A nanobody against a methyltransferase DNA-binding domain

The target was the methylated-DNA-[protein]-cysteine S-methyltransferase DNA binding domain-containing protein from Actinomycetota.

Target sequence: MTPRAELVLERVRAIPPGFVRAYSDLDPGAPRFAGAVLSASDDPELPWHRVVRADGSVPKGARQRALLEAEEVPFRGDRVDMRAARIPSGADVASG

Starting nanobody, numbered sequentially: EVQLVESGGGLVQAGGSLRLSCVASGINIEDYAVAWYRQPPGNERDWVATIFQERIKYADSVKGRFTVSRDNAKNTLYLQMNSLEPEDTATYYCWDFVNLIWGQGTLVTVSS

Structure prediction before any mutation:
């Protein structure tokens, strides 16, 4: 596993219960790479469900939604309420 | 540069209380997601609690005993620990999810 892929997984493992990150938060230059790293991981403890799309949509559907709701992640309709649930990246807080 | 400095650790008897502080510089703590973690001797770091905006989440093992608060004017995060048990013995760290920065930690030892 490359150092870049290890960083993605480390960032995913760091997401606390009740919160989410977007794929771009895991690898800002390459959100598709971050998605591939998650898909390839065989770690049964990886909190993959805490990673969602930037618009709050959940790529794994009802299974992912159920896991997030058990952690009290707020939704607006079919989408995660990203204002309340997404941990911001350094780019988001630095660019005022 | 971003720095996090924990303090308030010490030796306490089981059932006792301590309040830990994490003073931040280089960031405004109210704008960031910040957490408490702990590392028991010889073990991995465990998540304790996270605060972001108006939402606070706790690990099941500390709910009802630990309280997170912050003082934005002092740029400081607090962890109030009550009803301490020997298994709460650990070095406690605060963590910044954005800059990936740990403090140096503060040791809490709970004796029976």
């Amino acid at each position: 596993m490359t150092p870049r892929a290890e960083l993605v997984l480390e960032r995913v493992r760091a997401i606390p219960p009740g919160f989410v990150r977007a794929y771009s938060d895991l690898d800002p230059g390459a959100p598709r790479f971050a998605g591939a790293v998650l898909s390839a991981s065989d770690d049964p403890e990886l909190p993959w469900h805490r990673v969602v799309r930037a618009d709050g949509s959940v790529p794994k559907g009802a299974r992912q939604r159920a896991l997030l709701e058990a952690e009290e992640v707020p939704f607006r309709g079919d989408r995660v309420d990203m204002r309340a649930a997404r941990i911001p990246s350094g780019a988001d807080v630095a660019s005022g | 540069e971003v720095q996090l400095v924990e303090s308030g650790g010490g030796l306490v008897q089981a059932g006792g209380s301590l309040r830990l502080s994490c003073v931040a510089s280089g960031i405004n703590i109210e704008d960031y997601a910040v957490a408490w973690y702990r590392q028991p001797p010889g073990n991995e770091r465990d998540w304790v609690a996270t605060i972001f905006q108006e939402r606070i989440k706790y690990a099941d093992s500390v709910k009802g005993r630990f309280t997170v608060s912050r003082d934005n004017a002092k740029n400081t995060l607090y962890l109030q620990m009550n009803s301490l048990e020997p298994e709460d013995t650990a070095t406690y760290y605060c963590w910044d999810f954005v800059n990936l920065i740990w403090g140096q930690g503060t040791l809490v030892t709970v004796s029976s």

All structures and binding outcomes described here were computed, not measured.

With F52Y, F97V and V98F, the predicted association with the target improved. In the binder's CDR2, Tyr52 kept the contacts with target Phe19 and Pro88 and added Ile87. In CDR3, the smaller Val97 gave up target Pro16, retained Ala14 and Ile87, and formed a backbone hydrogen bond to Arg21, while Phe98 extended its neighboring patch to Ile87. The aromatic rings probably covered this nonpolar surface well, although no mutation could be credited alone. This variant became the reference, the best design so far and the basis for further mutations.

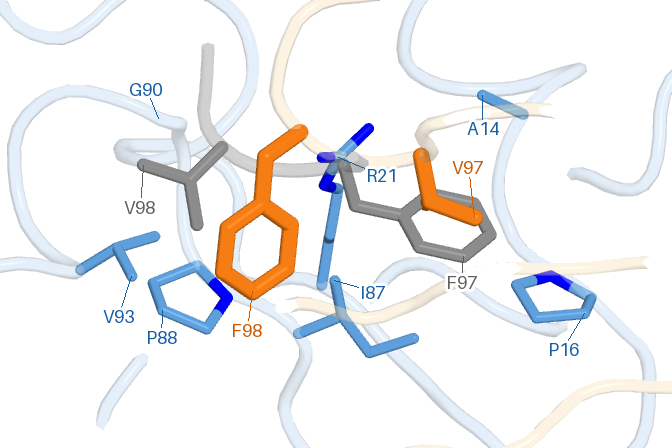
V98F and F97V near target Ala14, Ile87, Pro88 and Val93, with old side chains gray, new ones orange and target residues blue. Only one of the repeated predictions is pictured each time, with dashes for its possible hydrogen bonds; some don't hold up in repeat predictions, and the text doesn't count them.

For T50A, Y52F and R55K, all in CDR2, predicted affinity declined from the reference. Binder Ala50 still touched target Pro16 but no longer reached Phe19. Lys55 hydrogen-bonded to the backbone of target Ala84, whereas Arg55 had bonded to Gly18, and Phe52 kept the tyrosine's partners. Thinner coverage of Phe19 was one plausible cause, but the three effects could not be separated.

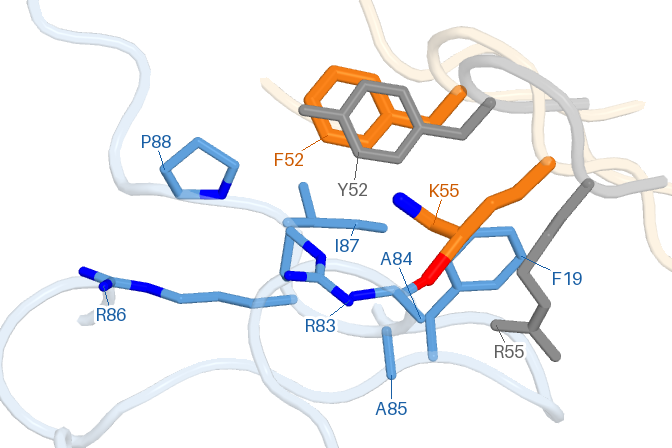
R55K and Y52F beside target Phe19, Ala84, Ile87 and Pro88.

Relative to the reference, Y52S weakened the modelled binding. Binder Tyr52 had rested against target Phe19, Ile87 and Pro88, whereas serine only grazed Phe19 and Pro88. Binder Phe98 also lost its hold on Ile87 and Pro88. A short polar side chain apparently could not replace a ring on this hydrophobic surface.

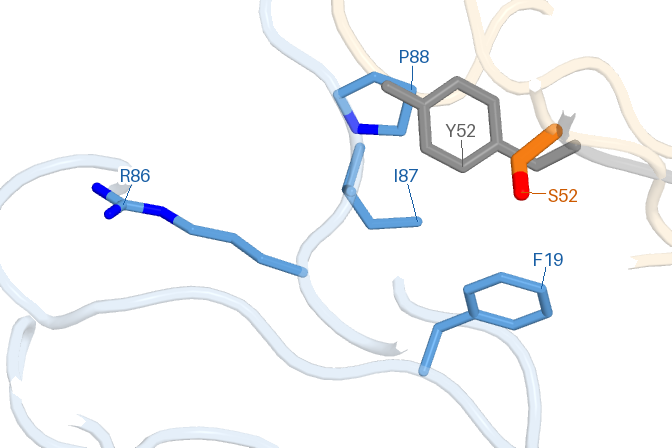
Y52S with target Phe19, Ile87 and Pro88.

V97A was predicted to be unfavorable. The binder's backbone hydrogen bond to target Arg21 survived, as it needed no particular side chain, but the contacts with Ala14 and Ile87 disappeared. The two methyl groups of valine probably supplied packing that alanine was too short to provide.

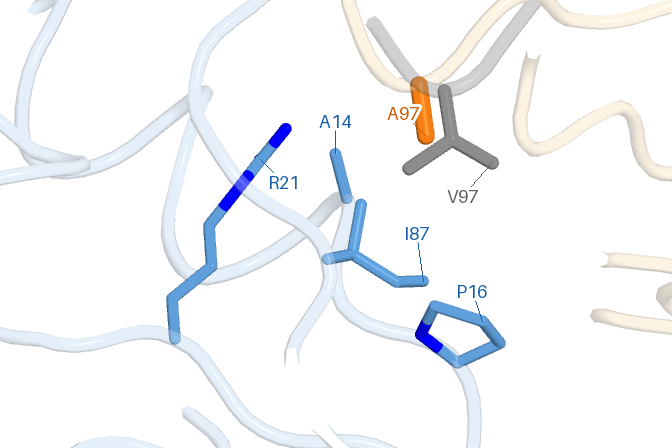
V97A among target Ala14, Pro16, Arg21 and Ile87.

The computed interaction suffered greatly in the V97F variant. Binder Val97 had fitted against target Ala14 and Ile87, but with phenylalanine the complex could not be modelled reliably. The starting design had accommodated Phe97 when position 98 was valine, which suggested that there was too little room for it once Phe98 and Tyr52 were present.

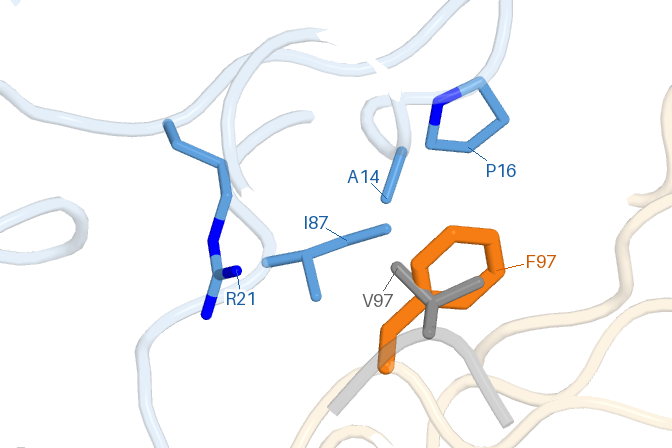
V97F in the vicinity of target Ala14, Pro16 and Ile87.

With Y52M, the modelled association deteriorated. Binder Met52 kept target Phe19 and Ile87 and reached Ala85 and Arg86, but left Pro88, and binder Phe98 lost contact with Ile87. Hydrophobicity alone thus seemed insufficient at position 52. A flat, rigid ring may have suited the proline better than a flexible chain did.

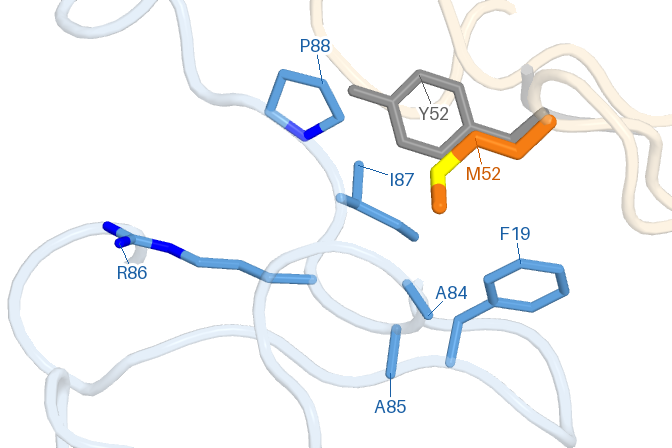
Y52M alongside target Phe19, Ala85, Arg86, Ile87 and Pro88.

For V34L, in CDR1, predicted affinity rose above the reference. Neither valine nor leucine made lasting contact with the target. Elsewhere, binder Tyr32 moved from target Val93 to Ala91, Phe98 gained Ser89, Tyr52 lost Phe19, and Arg55 lost its hydrogen bond to Gly18. These mixed shifts did not explain the gain, which may have arisen from packing within the nanobody. The variant became the new reference.

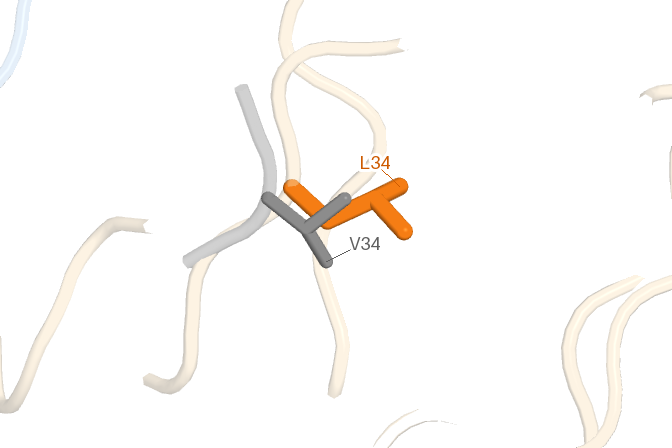
V34L, with no target residue near enough to be shown.

Compared with this reference, R55Y reduced the computed binding. Binder Tyr55 lay against target Phe19 and Ala84, as arginine had, but the hydrogen bond to the Ala84 backbone was gone, along with a few contacts around Ser89 and Ala91. Arginine probably suited the site because it combined a long aliphatic stem with donors able to reach backbone carbonyls.

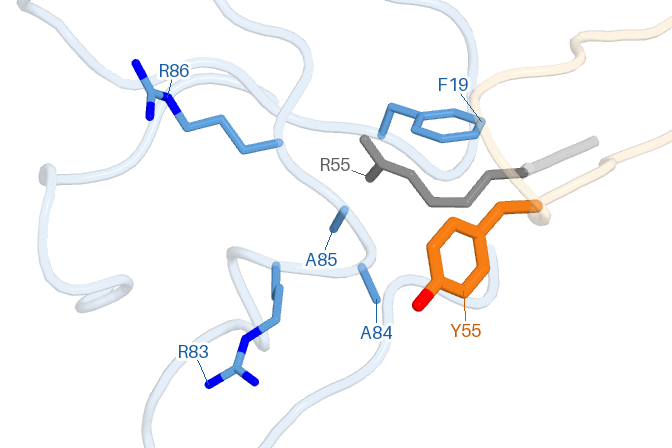
R55Y next to target Phe19, Arg83 and Ala84.

L100M, in CDR3, had essentially no predicted effect. Binder Leu100 had touched target Glu10, and methionine added Arg11 and Ala14 on the same helix. Binder Tyr32 returned to target Val93, Tyr52 regained Phe19, and Arg55 recovered its bond to Gly18. Wider contact brought no evident benefit, and leucine was retained.

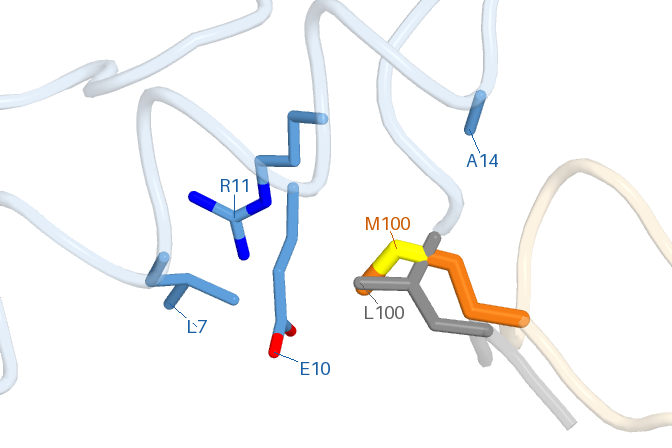
L100M facing target Leu7, Glu10, Arg11 and Ala14.

The predicted interaction suffered severely in the variant carrying Y52N, R55Y and V97I. No dependable structure emerged, so the new contacts were unknown. The mutations removed the binder's ring from target Ile87 and Pro88, withdrew the arginine bonded to Ala84, and enlarged the residue beside Ala14. R55Y had already been detrimental alone, but the share of each mutation here remained uncertain.

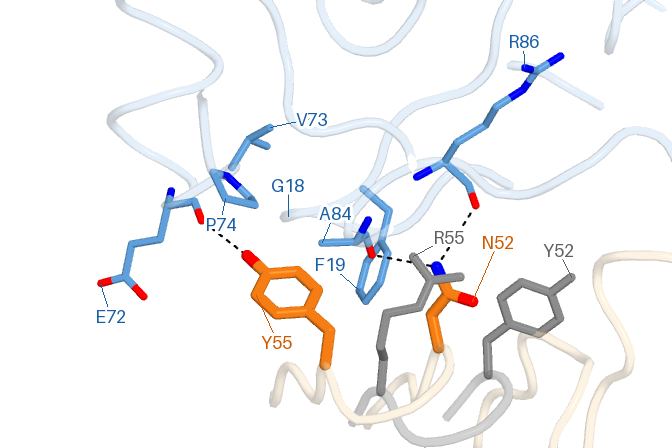
R55Y and Y52N near target Gly18, Phe19, Pro74 and Ala84.

With Y32F, in CDR1, the computed association held about level. Binder Phe32 rested on target Val93, where tyrosine had touched Ala91, and a few outlying contacts of binder Phe98 and Leu100 lapsed. The hydroxyl group seemed dispensable at this nonpolar edge. The reference kept its tyrosine.

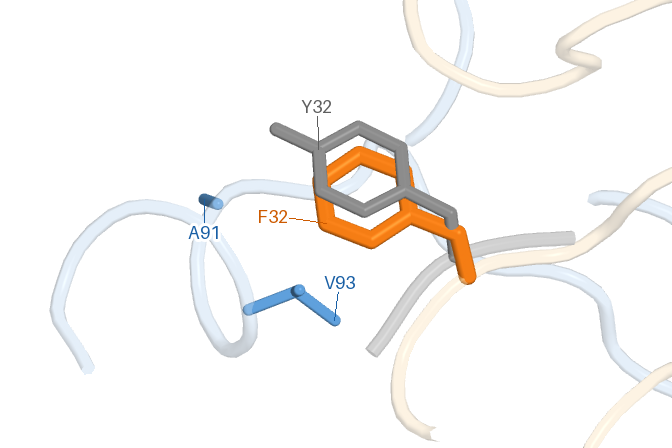
Y32F with target Ala91 and Val93.

For K57M, in CDR2, predicted affinity improved on the reference. Binder Lys57 had touched target Phe19 and hydrogen-bonded to the Glu72 backbone. Methionine gave up that bond and settled against Gly18, Phe19 and Glu72. An uncharged chain of similar length probably fitted there without the cost of partly desolvating an amine. Binder Tyr32, Tyr52 and Arg55 also regained earlier contacts, but they had done so with L100M to no advantage. This variant became the reference.

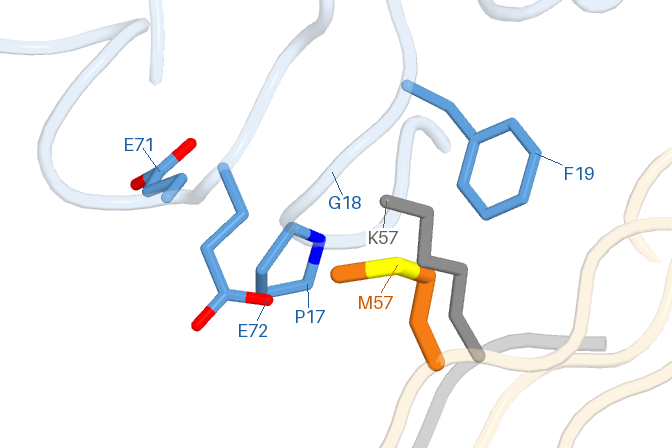
K57M against target Gly18, Phe19 and Glu72.

Relative to the new reference, Q53R left modelled binding about the same. Both glutamine and arginine at this CDR2 position only brushed target Arg83, probably too loosely for the added like charge to matter. The mutation was not carried forward.

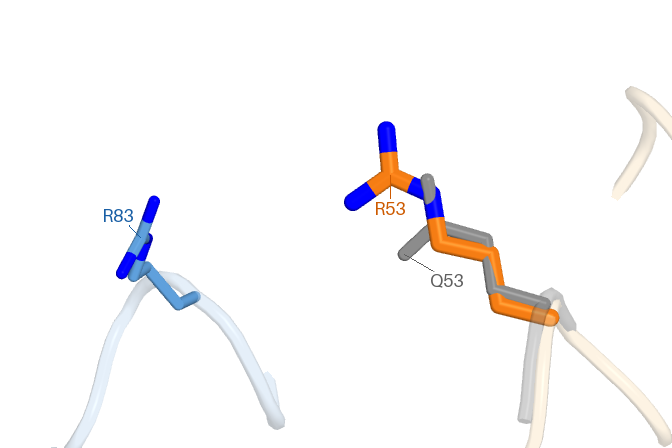
Q53R beside target Arg83.

I29V was predicted to be roughly neutral. Neither side chain at this CDR1 position engaged the target consistently, and the interface contacts were unchanged. The nanobody apparently tolerated the loss of one carbon here, and the reference stood.

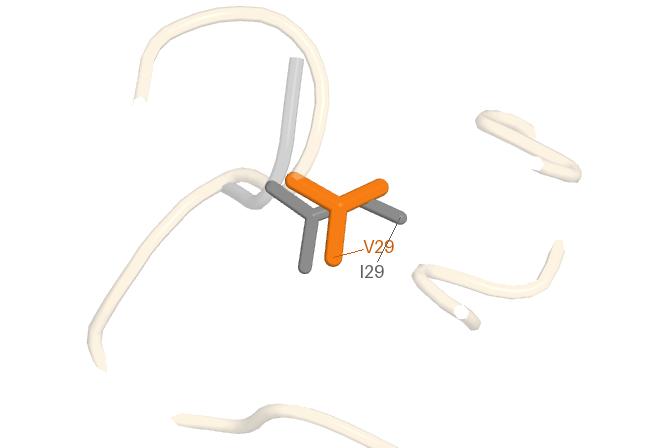
I29V, with no target residue within drawing range.

The computed interaction suffered heavily in the variant with R55L, V97Q and F98V. The model gave no trustworthy placement of the binder. Leucine could not reproduce the hydrogen bonds from binder Arg55 to target Gly18 and Ala84, glutamine brought a polar group to the site beside Ala14 and Ile87, and valine replaced the ring spanning Ile87, Pro88, Gly90 and Val93. Any of these could have contributed.

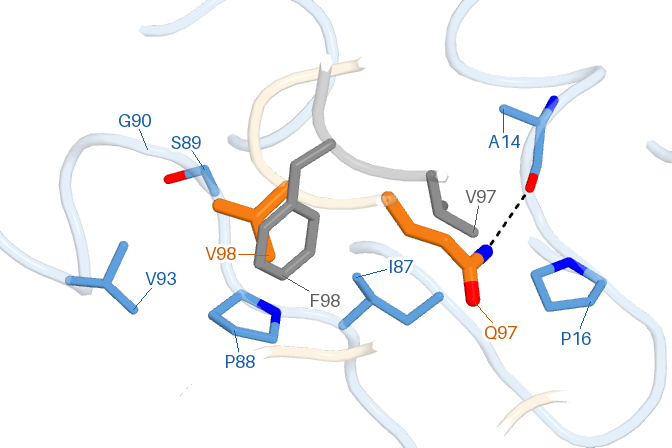
F98V and V97Q near target Ala14, Ile87, Pro88, Gly90 and Val93.

With D31E, R55E and L100A, the predicted association deteriorated sharply. Again the binding geometry was unresolved. Binder Asp31 and Leu100 had made only glancing contacts, whereas Arg55 had bonded to the target backbone and lain against Phe19, Pro74 and Ala84. R55E was the likeliest cause, since a carboxylate cannot donate hydrogen bonds to carbonyls and might be repelled by target Glu72, but it was not tested alone.

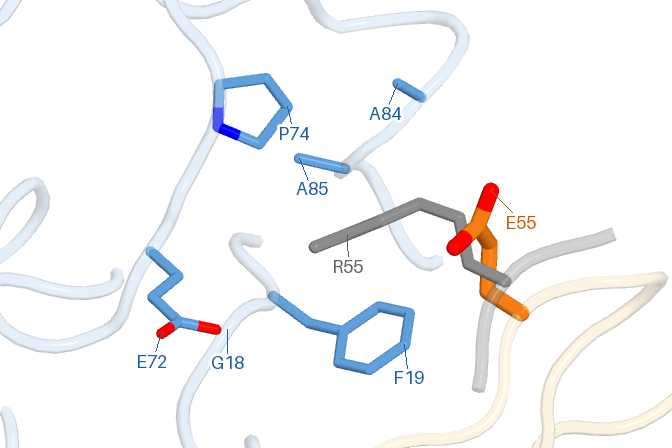
R55E among target Gly18, Phe19, Glu72, Pro74 and Ala84.

For V97A, now made in the reference containing Leu34 and Met57, predicted affinity fell steeply. Binder Ala97 formed a backbone hydrogen bond to target Arg21 but again lost the packing against Ala14 and Ile87. The bond evidently did not compensate for the missing bulk, though the contacts did not show why the penalty was larger this time.

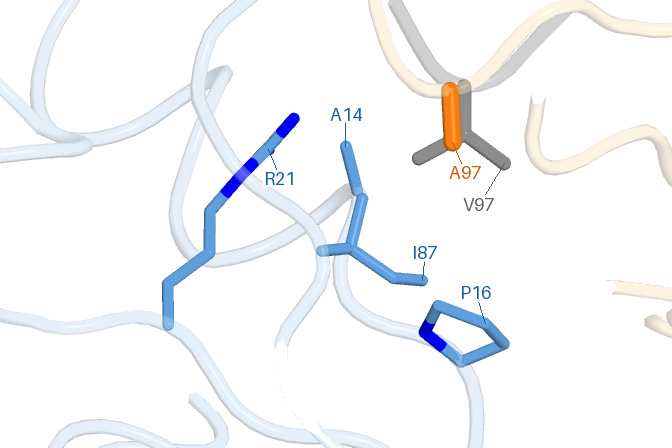
V97A with target Ala14, Pro16, Arg21 and Ile87.

The best design overall was the K57M variant, which carried V34L, F52Y, K57M, F97V and V98F. It was predicted to bind far better than the starting nanobody, and its interface was modelled with confidence.

Final sequence: EVQLVESGGGLVQAGGSLRLSCVASGINIEDYALAWYRQPPGNERDWVATIYQERIMYADSVKGRFTVSRDNAKNTLYLQMNSLEPEDTATYYCWDVFNLIWGQGTLVTVSS

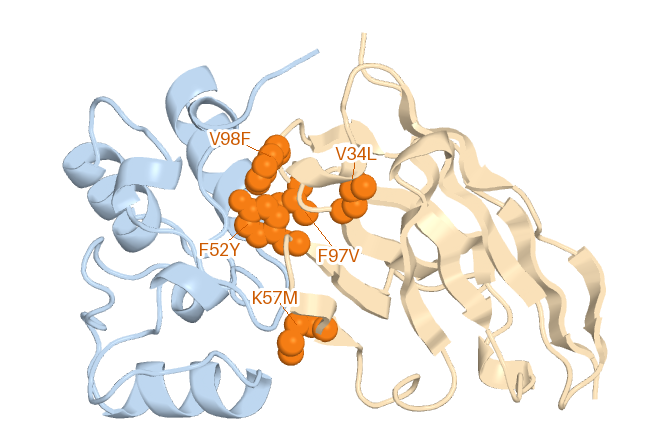
The final complex, with the target pale blue, the binder pale orange and the side chains that differ from the start as orange spheres.

The predictions favored a binder that covered two adjoining, largely nonpolar regions of the target, one running from Ala14 to Phe19 and the other from Ile87 to Val93. The preferred arrangement had an aromatic ring at binder position 52, bridging target Phe19, Ile87 and Pro88, a valine at 97 against Ala14 and Ile87, and a phenylalanine at 98 reaching toward Val93. Binder Ala33, Trp47, Thr50 and Trp95 completed this surface.

Around target Phe19, the models favored arginine at binder position 55, bonding to the Gly18 and Ala84 backbone, and methionine over lysine at 57. Target Glu72 formed a salt bridge with binder Lys63, although the like-charged Asp60 lay nearby. Leucine was preferred at binder position 34 despite its lack of direct contact, while positions 29, 32, 53 and 100 tolerated the single mutations tried.

The changes to avoid, according to the predictions, were loss of the ring at binder position 52, replacement of Arg55, shrinking Val97 to alanine, and placing phenylalanine at 97 alongside Tyr52 and Phe98.